The target is an XRE family transcriptional regulator from Lactobacillales.

Target sequence: MYADKDKIEWLLFESGKSLYEIQKKSGVAATTVADLAHKRSSIERMRFDNAAKLTKLADQLKEEATE

Starting nanobody, numbered sequentially: QVQLVESGGGLVQAGGSLRLSCAASGSSISNDPMGWYRQAPGKQRELVATISSGGSTNYADSVKGRFTISRDNAKNTVYLQMNSLKPEDTAVYYCRHSEWEGRSLTYYWGQGTQVTVSS

Predicted starting complex, target first:
Amino acid sequence: MYADKDKIEWLLFESGKSLYEIQKKSGVAATTVADLAHKRSSIERMRFDNAAKLTKLADQLKEEATE
Amino acid sequence: QVQLVESGGGLVQAGGSLRLSCAASGSSISNDPMGWYRQAPGKQRELVATISSGGSTNYADSVKGRFTISRDNAKNTVYLQMNSLKPEDTAVYYCRHSEWEGRSLTYYWGQGTQVTVSS
């Protein structure tokens, strides 16, 4: 597993996916996703396991779009 | 590779409006998200607005209700309409193109355009 800040930023702000879809597909808690999106917490300081889940979702969404 | 050229910046009085343009060349932007960022002297570059390929938008809280990002894929151009400008909006504004190259996310930046809002 790995975490990539730029992919998480893309997911939250550029992918066009709702926060609800992000929480459901990533398994990261709704409040964690909302706090990141509203800049109440920072991607750089989030727990690694949550960052890895969001990064994995970003990669999955990109691969689905190219199929 | 894509090249981005911002225009439309300048000096404006508080309460005024400006429309920034970001013309892309070398590649189509129609399938990619685009964004506007800004950097004031002595501060970190910050997100202002993004627009997805499907047209979904996000805005920094400090600009919501005043700024509008839009795209015209036929002209390969992204816009930032800035209304009700405040002195704190003074910054260099940068356009950014985000592109996936395989599993890597790559950013392409314009050179920036200065926006100065006088009181």

Every structure and outcome described here is a computed prediction, and none rests on a binding measurement.

## Mutant 1: T50E/W100V

In the starting nanobody, the first parent, T50 of CDR2 hydrogen-bonds to the backbone of target F13 and rests against F13 and E14, while W100 of CDR3 lies against target K7, W10, A58 and K62. The calculation disfavors T50E/W100V. No reliable pose emerges, but valine probably covers too little of the tryptophan's surface, and glutamate may be repelled by target E14.

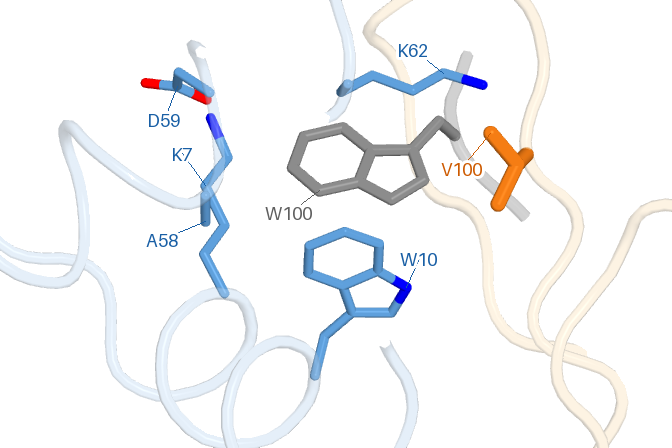
W100V laid onto the parent's pose near target K7, W10, A58, D59 and K62, with the old side chain gray, the new one orange and target residues blue. In every panel, a dashed line is a polar contact in that particular model; the description keeps to bonds found in a majority of the models.

## Mutant 2: R103Q/L105T

Both mutations fall in CDR3, where R103 forms a backbone hydrogen bond to target K7 and salt bridges with D59 and E63, and L105 contacts target D6, K7 and W10. The pair is predicted to be damaging. The mutant cannot be placed with confidence, perhaps because it gives up both a complementary charge and a nonpolar contact.

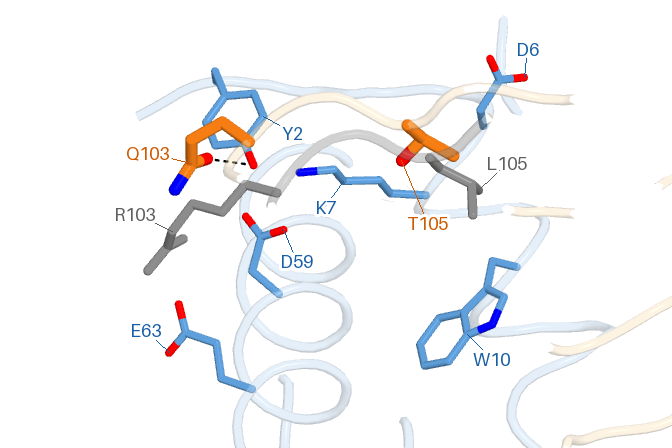
R103Q/L105T with target Y2, D6, K7, W10, D59 and E63.

## Mutant 3: P33N/W100E

P33N alters a CDR1 residue that leans on target E14, and W100E replaces the ring spanning target K7, W10, A58 and K62. Together they are predicted to destabilize the complex. The binding geometry is uncertain. Exchanging a broad aromatic surface for a carboxylate is a plausible cause, although P33N may contribute.

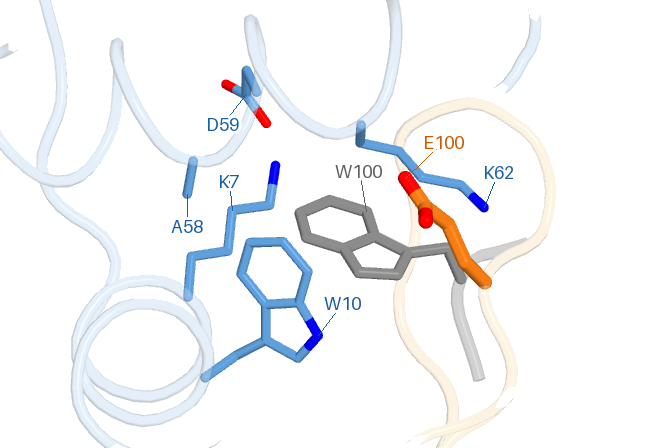
W100E superposed on the parent's pose, with target K7, W10, A58, D59 and K62.

## Mutant 4: T50D/Y107N

Binder T50 hydrogen-bonds to the target backbone at F13, and Y107 of CDR3 does so at D6, each also lying against its partner. T50D/Y107N is disfavored by the calculation and yields no dependable model. Aspartate would bring negative charge close to target E14, while asparagine would offer less packing surface than tyrosine.

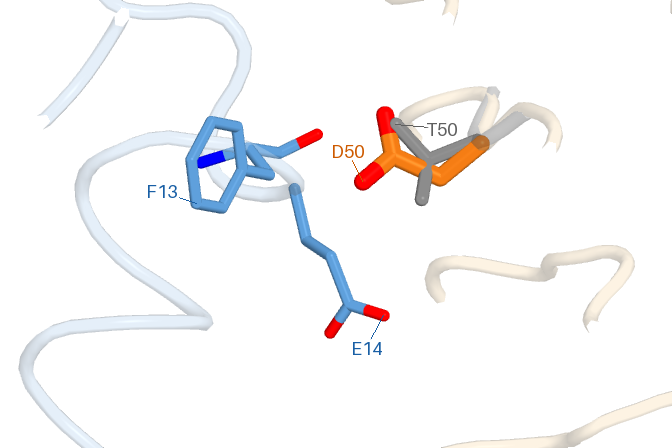
T50D laid onto the parent's pose beside target F13 and E14.

## Mutant 5: L105T

Here the only change is to the binder leucine that contacts target D6, K7 and W10. L105T is predicted to be damaging, even without the R103Q of mutant 2. Its pose is unresolved, but a short, polar threonine probably fits poorly against the ring of target W10 and the aliphatic stem of K7.

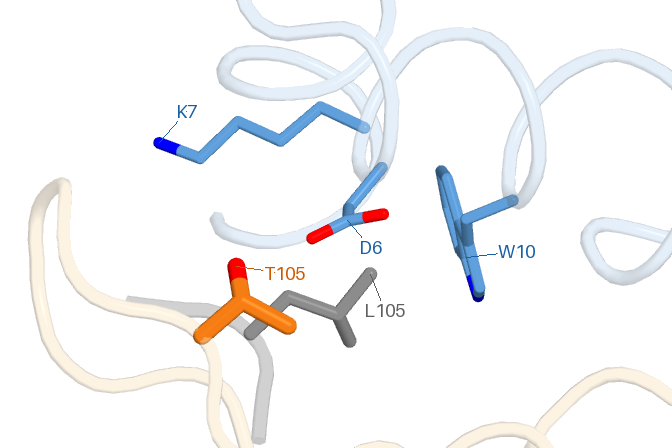
L105T with target D6, K7 and W10.

## Mutant 6: P33H/S52N

Binder P33 sits against target E14, whereas S52 of CDR2 only grazes target E14, S15 and G16. The calculation disfavors P33H/S52N and finds no convincing placement. Both replacements are larger, so either might crowd the end of the target helix.

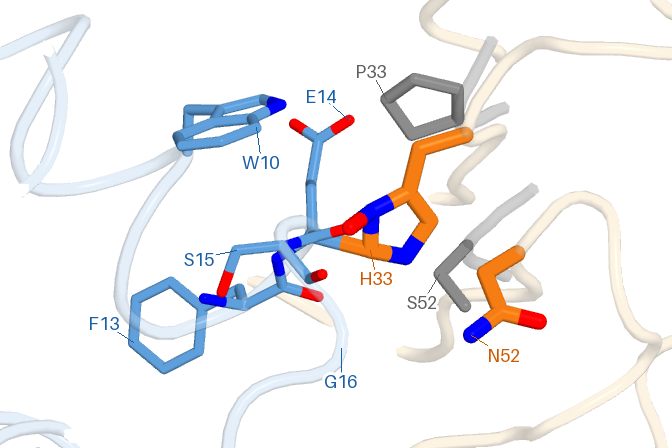
P33H/S52N with target W10, F13, E14, S15 and G16.

## Mutant 7: S56E

S56E adds a charge in CDR2, where the serine makes only marginal contact with G16 in a target loop. The mutation is predicted to destabilize the complex, and the starting design remains the parent. No trustworthy pose results, and the serine's slight contact does not explain the loss.

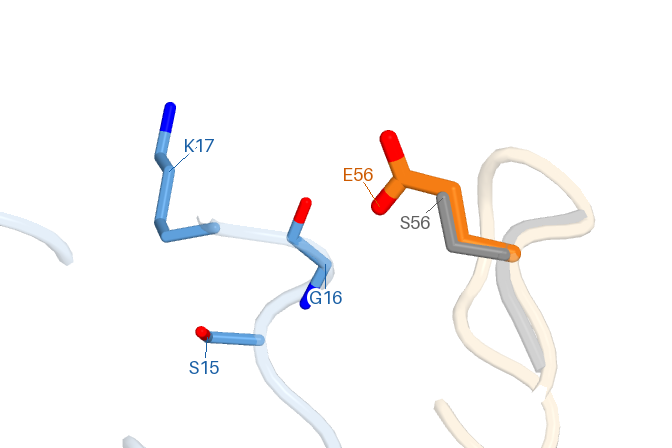
S56E superposed on the parent's pose, with target S15, G16 and K17.

## Mutant 8: N58L/R96K

N58 of CDR2 brushes target L12 and F13, and R96 of CDR3 forms salt bridges with target E9 and E14. N58L/R96K is predicted to be advantageous and becomes the parent. L58 now rests on target F13, K96 pairs with target E14 alone, and binder T50 loses its contact with E14. Better hydrophobic coverage of F13 may outweigh these losses, but neither mutation is tested separately.

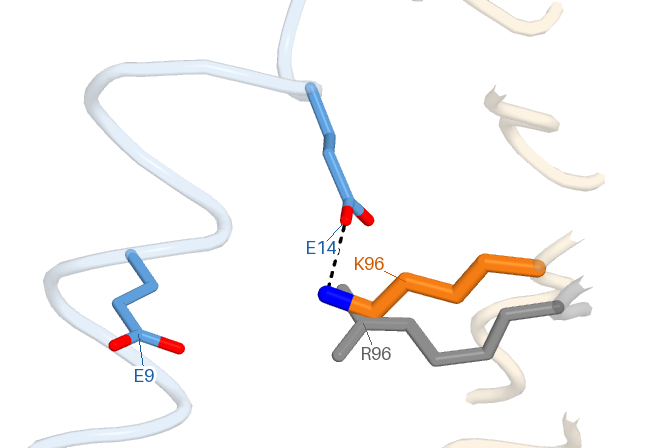
R96K with target E9 and E14.

## Mutant 9: Y107F

Y107F removes the hydroxyl from the binder tyrosine that lies against target D6 and hydrogen-bonds to its backbone. The calculation favors this mutation, which is carried forward. F107 keeps the packing without the hydrogen bond, and binder K96 gains a salt bridge with target E9. The ring thus appears to matter more than the hydroxyl, whose removal may let nearby side chains settle differently.

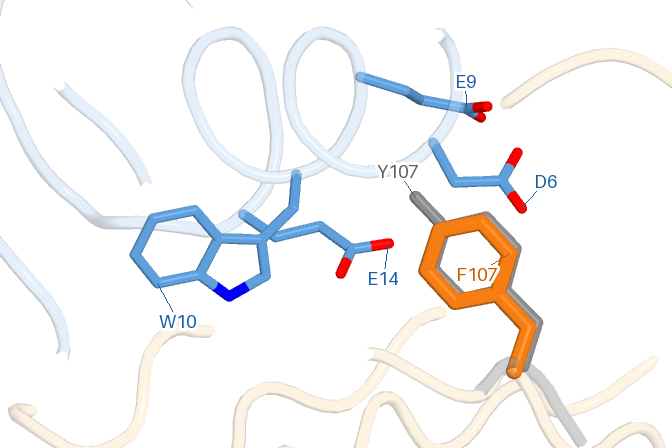
Y107F with target D6, E9, W10 and E14.

## Mutant 10: T50G

T50G deletes the binder side chain that touches target F13 and hydrogen-bonds to its backbone. It is predicted to destabilize the complex severely. Glycine makes no persistent target contact, which suggests that threonine is an important anchor, although added flexibility in CDR2 could also be costly.

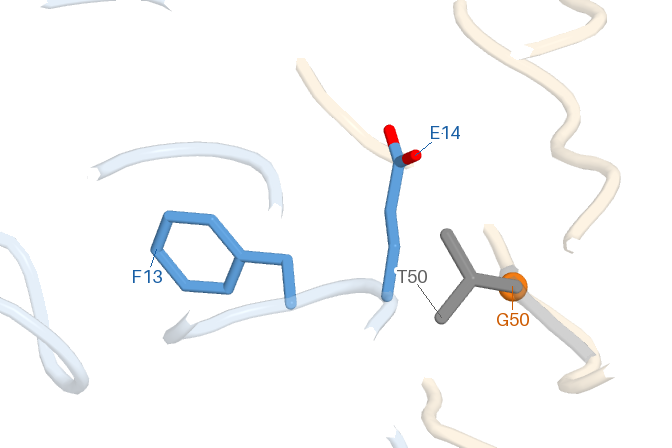
T50G with target F13 and E14.

## Mutant 11: G102R

G102 of CDR3 scarcely reaches target K62. Arginine is predicted to be tolerated here, with no clear gain or loss, and the parent is retained. R102 has the same marginal contact, so its side chain probably lies outside the interface.

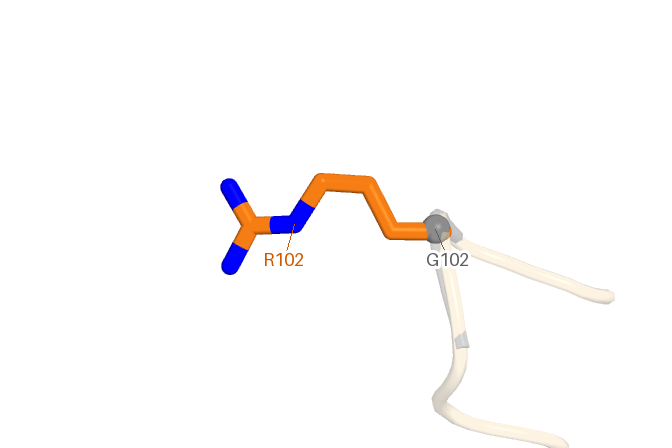
G102R, with no target residue close enough to be drawn.

## Mutant 12: R103Y

In the parent, R103 makes a backbone hydrogen bond to target K7, lies against D59 and forms salt bridges with D59 and E63. R103Y is disfavored by the calculation. The nanobody adopts a different pose, with Y103 against target L19, suggesting that arginine helps to set the original orientation.

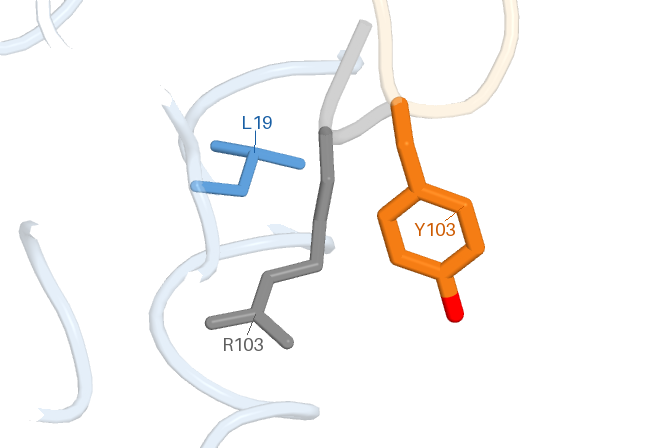
R103Y beside target L19, with the parent laid onto the new pose.

## Mutant 13: L58M/F107W

Binder L58 contacts target F13, and binder F107 contacts target D6. L58M/F107W is predicted to be highly damaging. M58 still meets F13 and W107 touches target D6 and E9, but binder K96 loses its salt bridge with E9. The larger ring may disturb that charge pair, although a cost from the more flexible methionine cannot be excluded.

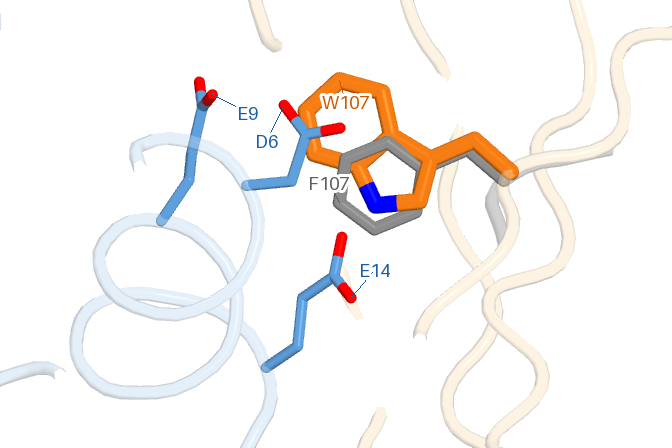
F107W with target D6, E9 and E14.

## Mutant 14: P33A/S56E

This mutant replaces binder P33, which rests on target E14, and binder S56, which skims target G16. The combination is predicted to stabilize the complex substantially and becomes the parent. A33 preserves the E14 contact, E56 settles against G16, and binder N31 gains a backbone hydrogen bond to target K62. Removing proline may allow CDR1 to adjust. However, P33A is never tested alone, and S56E was disfavored in a different parent, so the gain cannot be assigned to either.

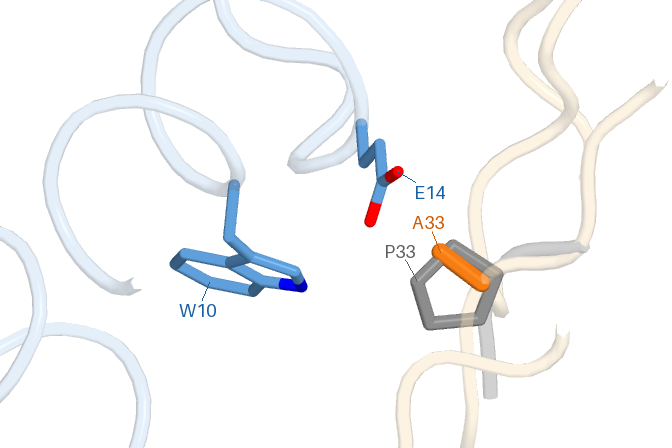
P33A with target W10 and E14.

## Mutant 15: S52T/F107D

Binder S52 lies at the fringe of target E14, S15 and G16, while binder F107 presses against target D6. The calculation strongly disfavors S52T/F107D and gives no reliable pose. Aspartate would replace the ring with a negative charge near target D6 and E9, a likely penalty that cannot be separated from any effect of S52T.

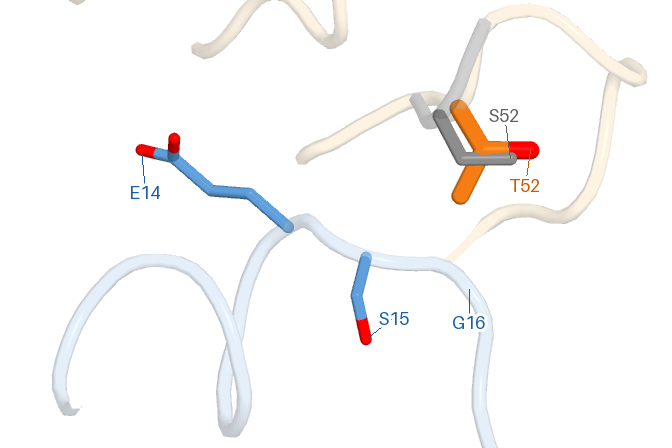
S52T laid onto the parent's pose, with target E14, S15 and G16.

## Mutant 16: L105V/F107R

In CDR3, L105 covers target D6, K7 and W10, and F107 adds a second contact with D6. L105V/F107R is predicted to be severely damaging, leaving the parent unchanged. The binding mode is uncertain. Valine may be too short to replace leucine, and arginine may be a poor substitute for the phenyl ring despite the acidic surroundings.

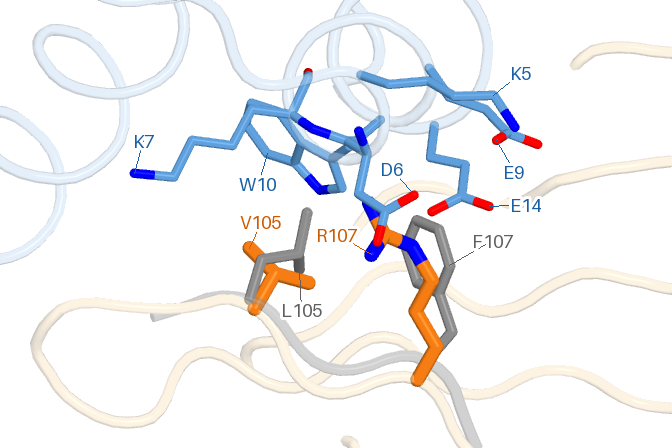
L105V/F107R superposed on the parent's pose, with target K5, D6, K7, E9, W10 and E14.

## The final design and the target's preferences

The best design is mutant 14, which carries P33A/S56E/N58L/R96K/Y107F. The calculation strongly favors it over the starting nanobody and models its interface with confidence.

Final sequence: QVQLVESGGGLVQAGGSLRLSCAASGSSISNDAMGWYRQAPGKQRELVATISSGGETLYADSVKGRFTISRDNAKNTVYLQMNSLKPEDTAVYYCKHSEWEGRSLTFYWGQGTQVTVSS

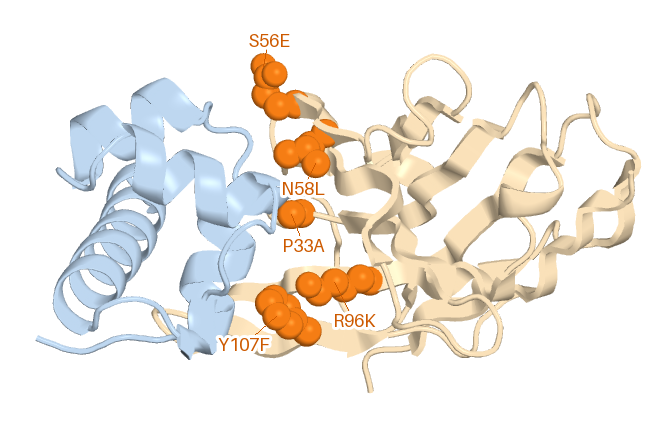
The final complex, with the target pale blue, the binder pale orange and side chains that differ from the start as orange spheres.

The predictions favor a binder that covers the target's helices with nonpolar side chains. In CDR3, W100 spans target K7, W10, A58 and K62, L105 covers target D6, K7 and W10, and F107 meets target D6, where phenylalanine is preferred to tyrosine. Binder L47 and L58 both lie against target F13. Single mutations support the choices at 105 and 107, whereas those at 58 and 100 rest on paired changes, and L47 is untested.

The favored polar contacts center on target E14, which accepts hydrogen bonds from binder Y37 and S98 and, with target E9, forms salt bridges to binder K96. Binder T50 supplies a small hydrogen-bonding side chain for the backbone of target F13. Arginine is preferred to tyrosine at binder position 103, although the final model retains its contacts with target K7 and D59 without the earlier salt bridges. Binder A33 and E56 are favored as a pair, and position 102 accepts arginine without benefit.

The predictions argue against removing the side chain at binder position 50 or placing threonine at 105. Less directly, since the evidence comes from double mutants, they also discourage acidic residues at 50, 100 and 107, smaller side chains at 100, and either enlarging or losing the ring at 107.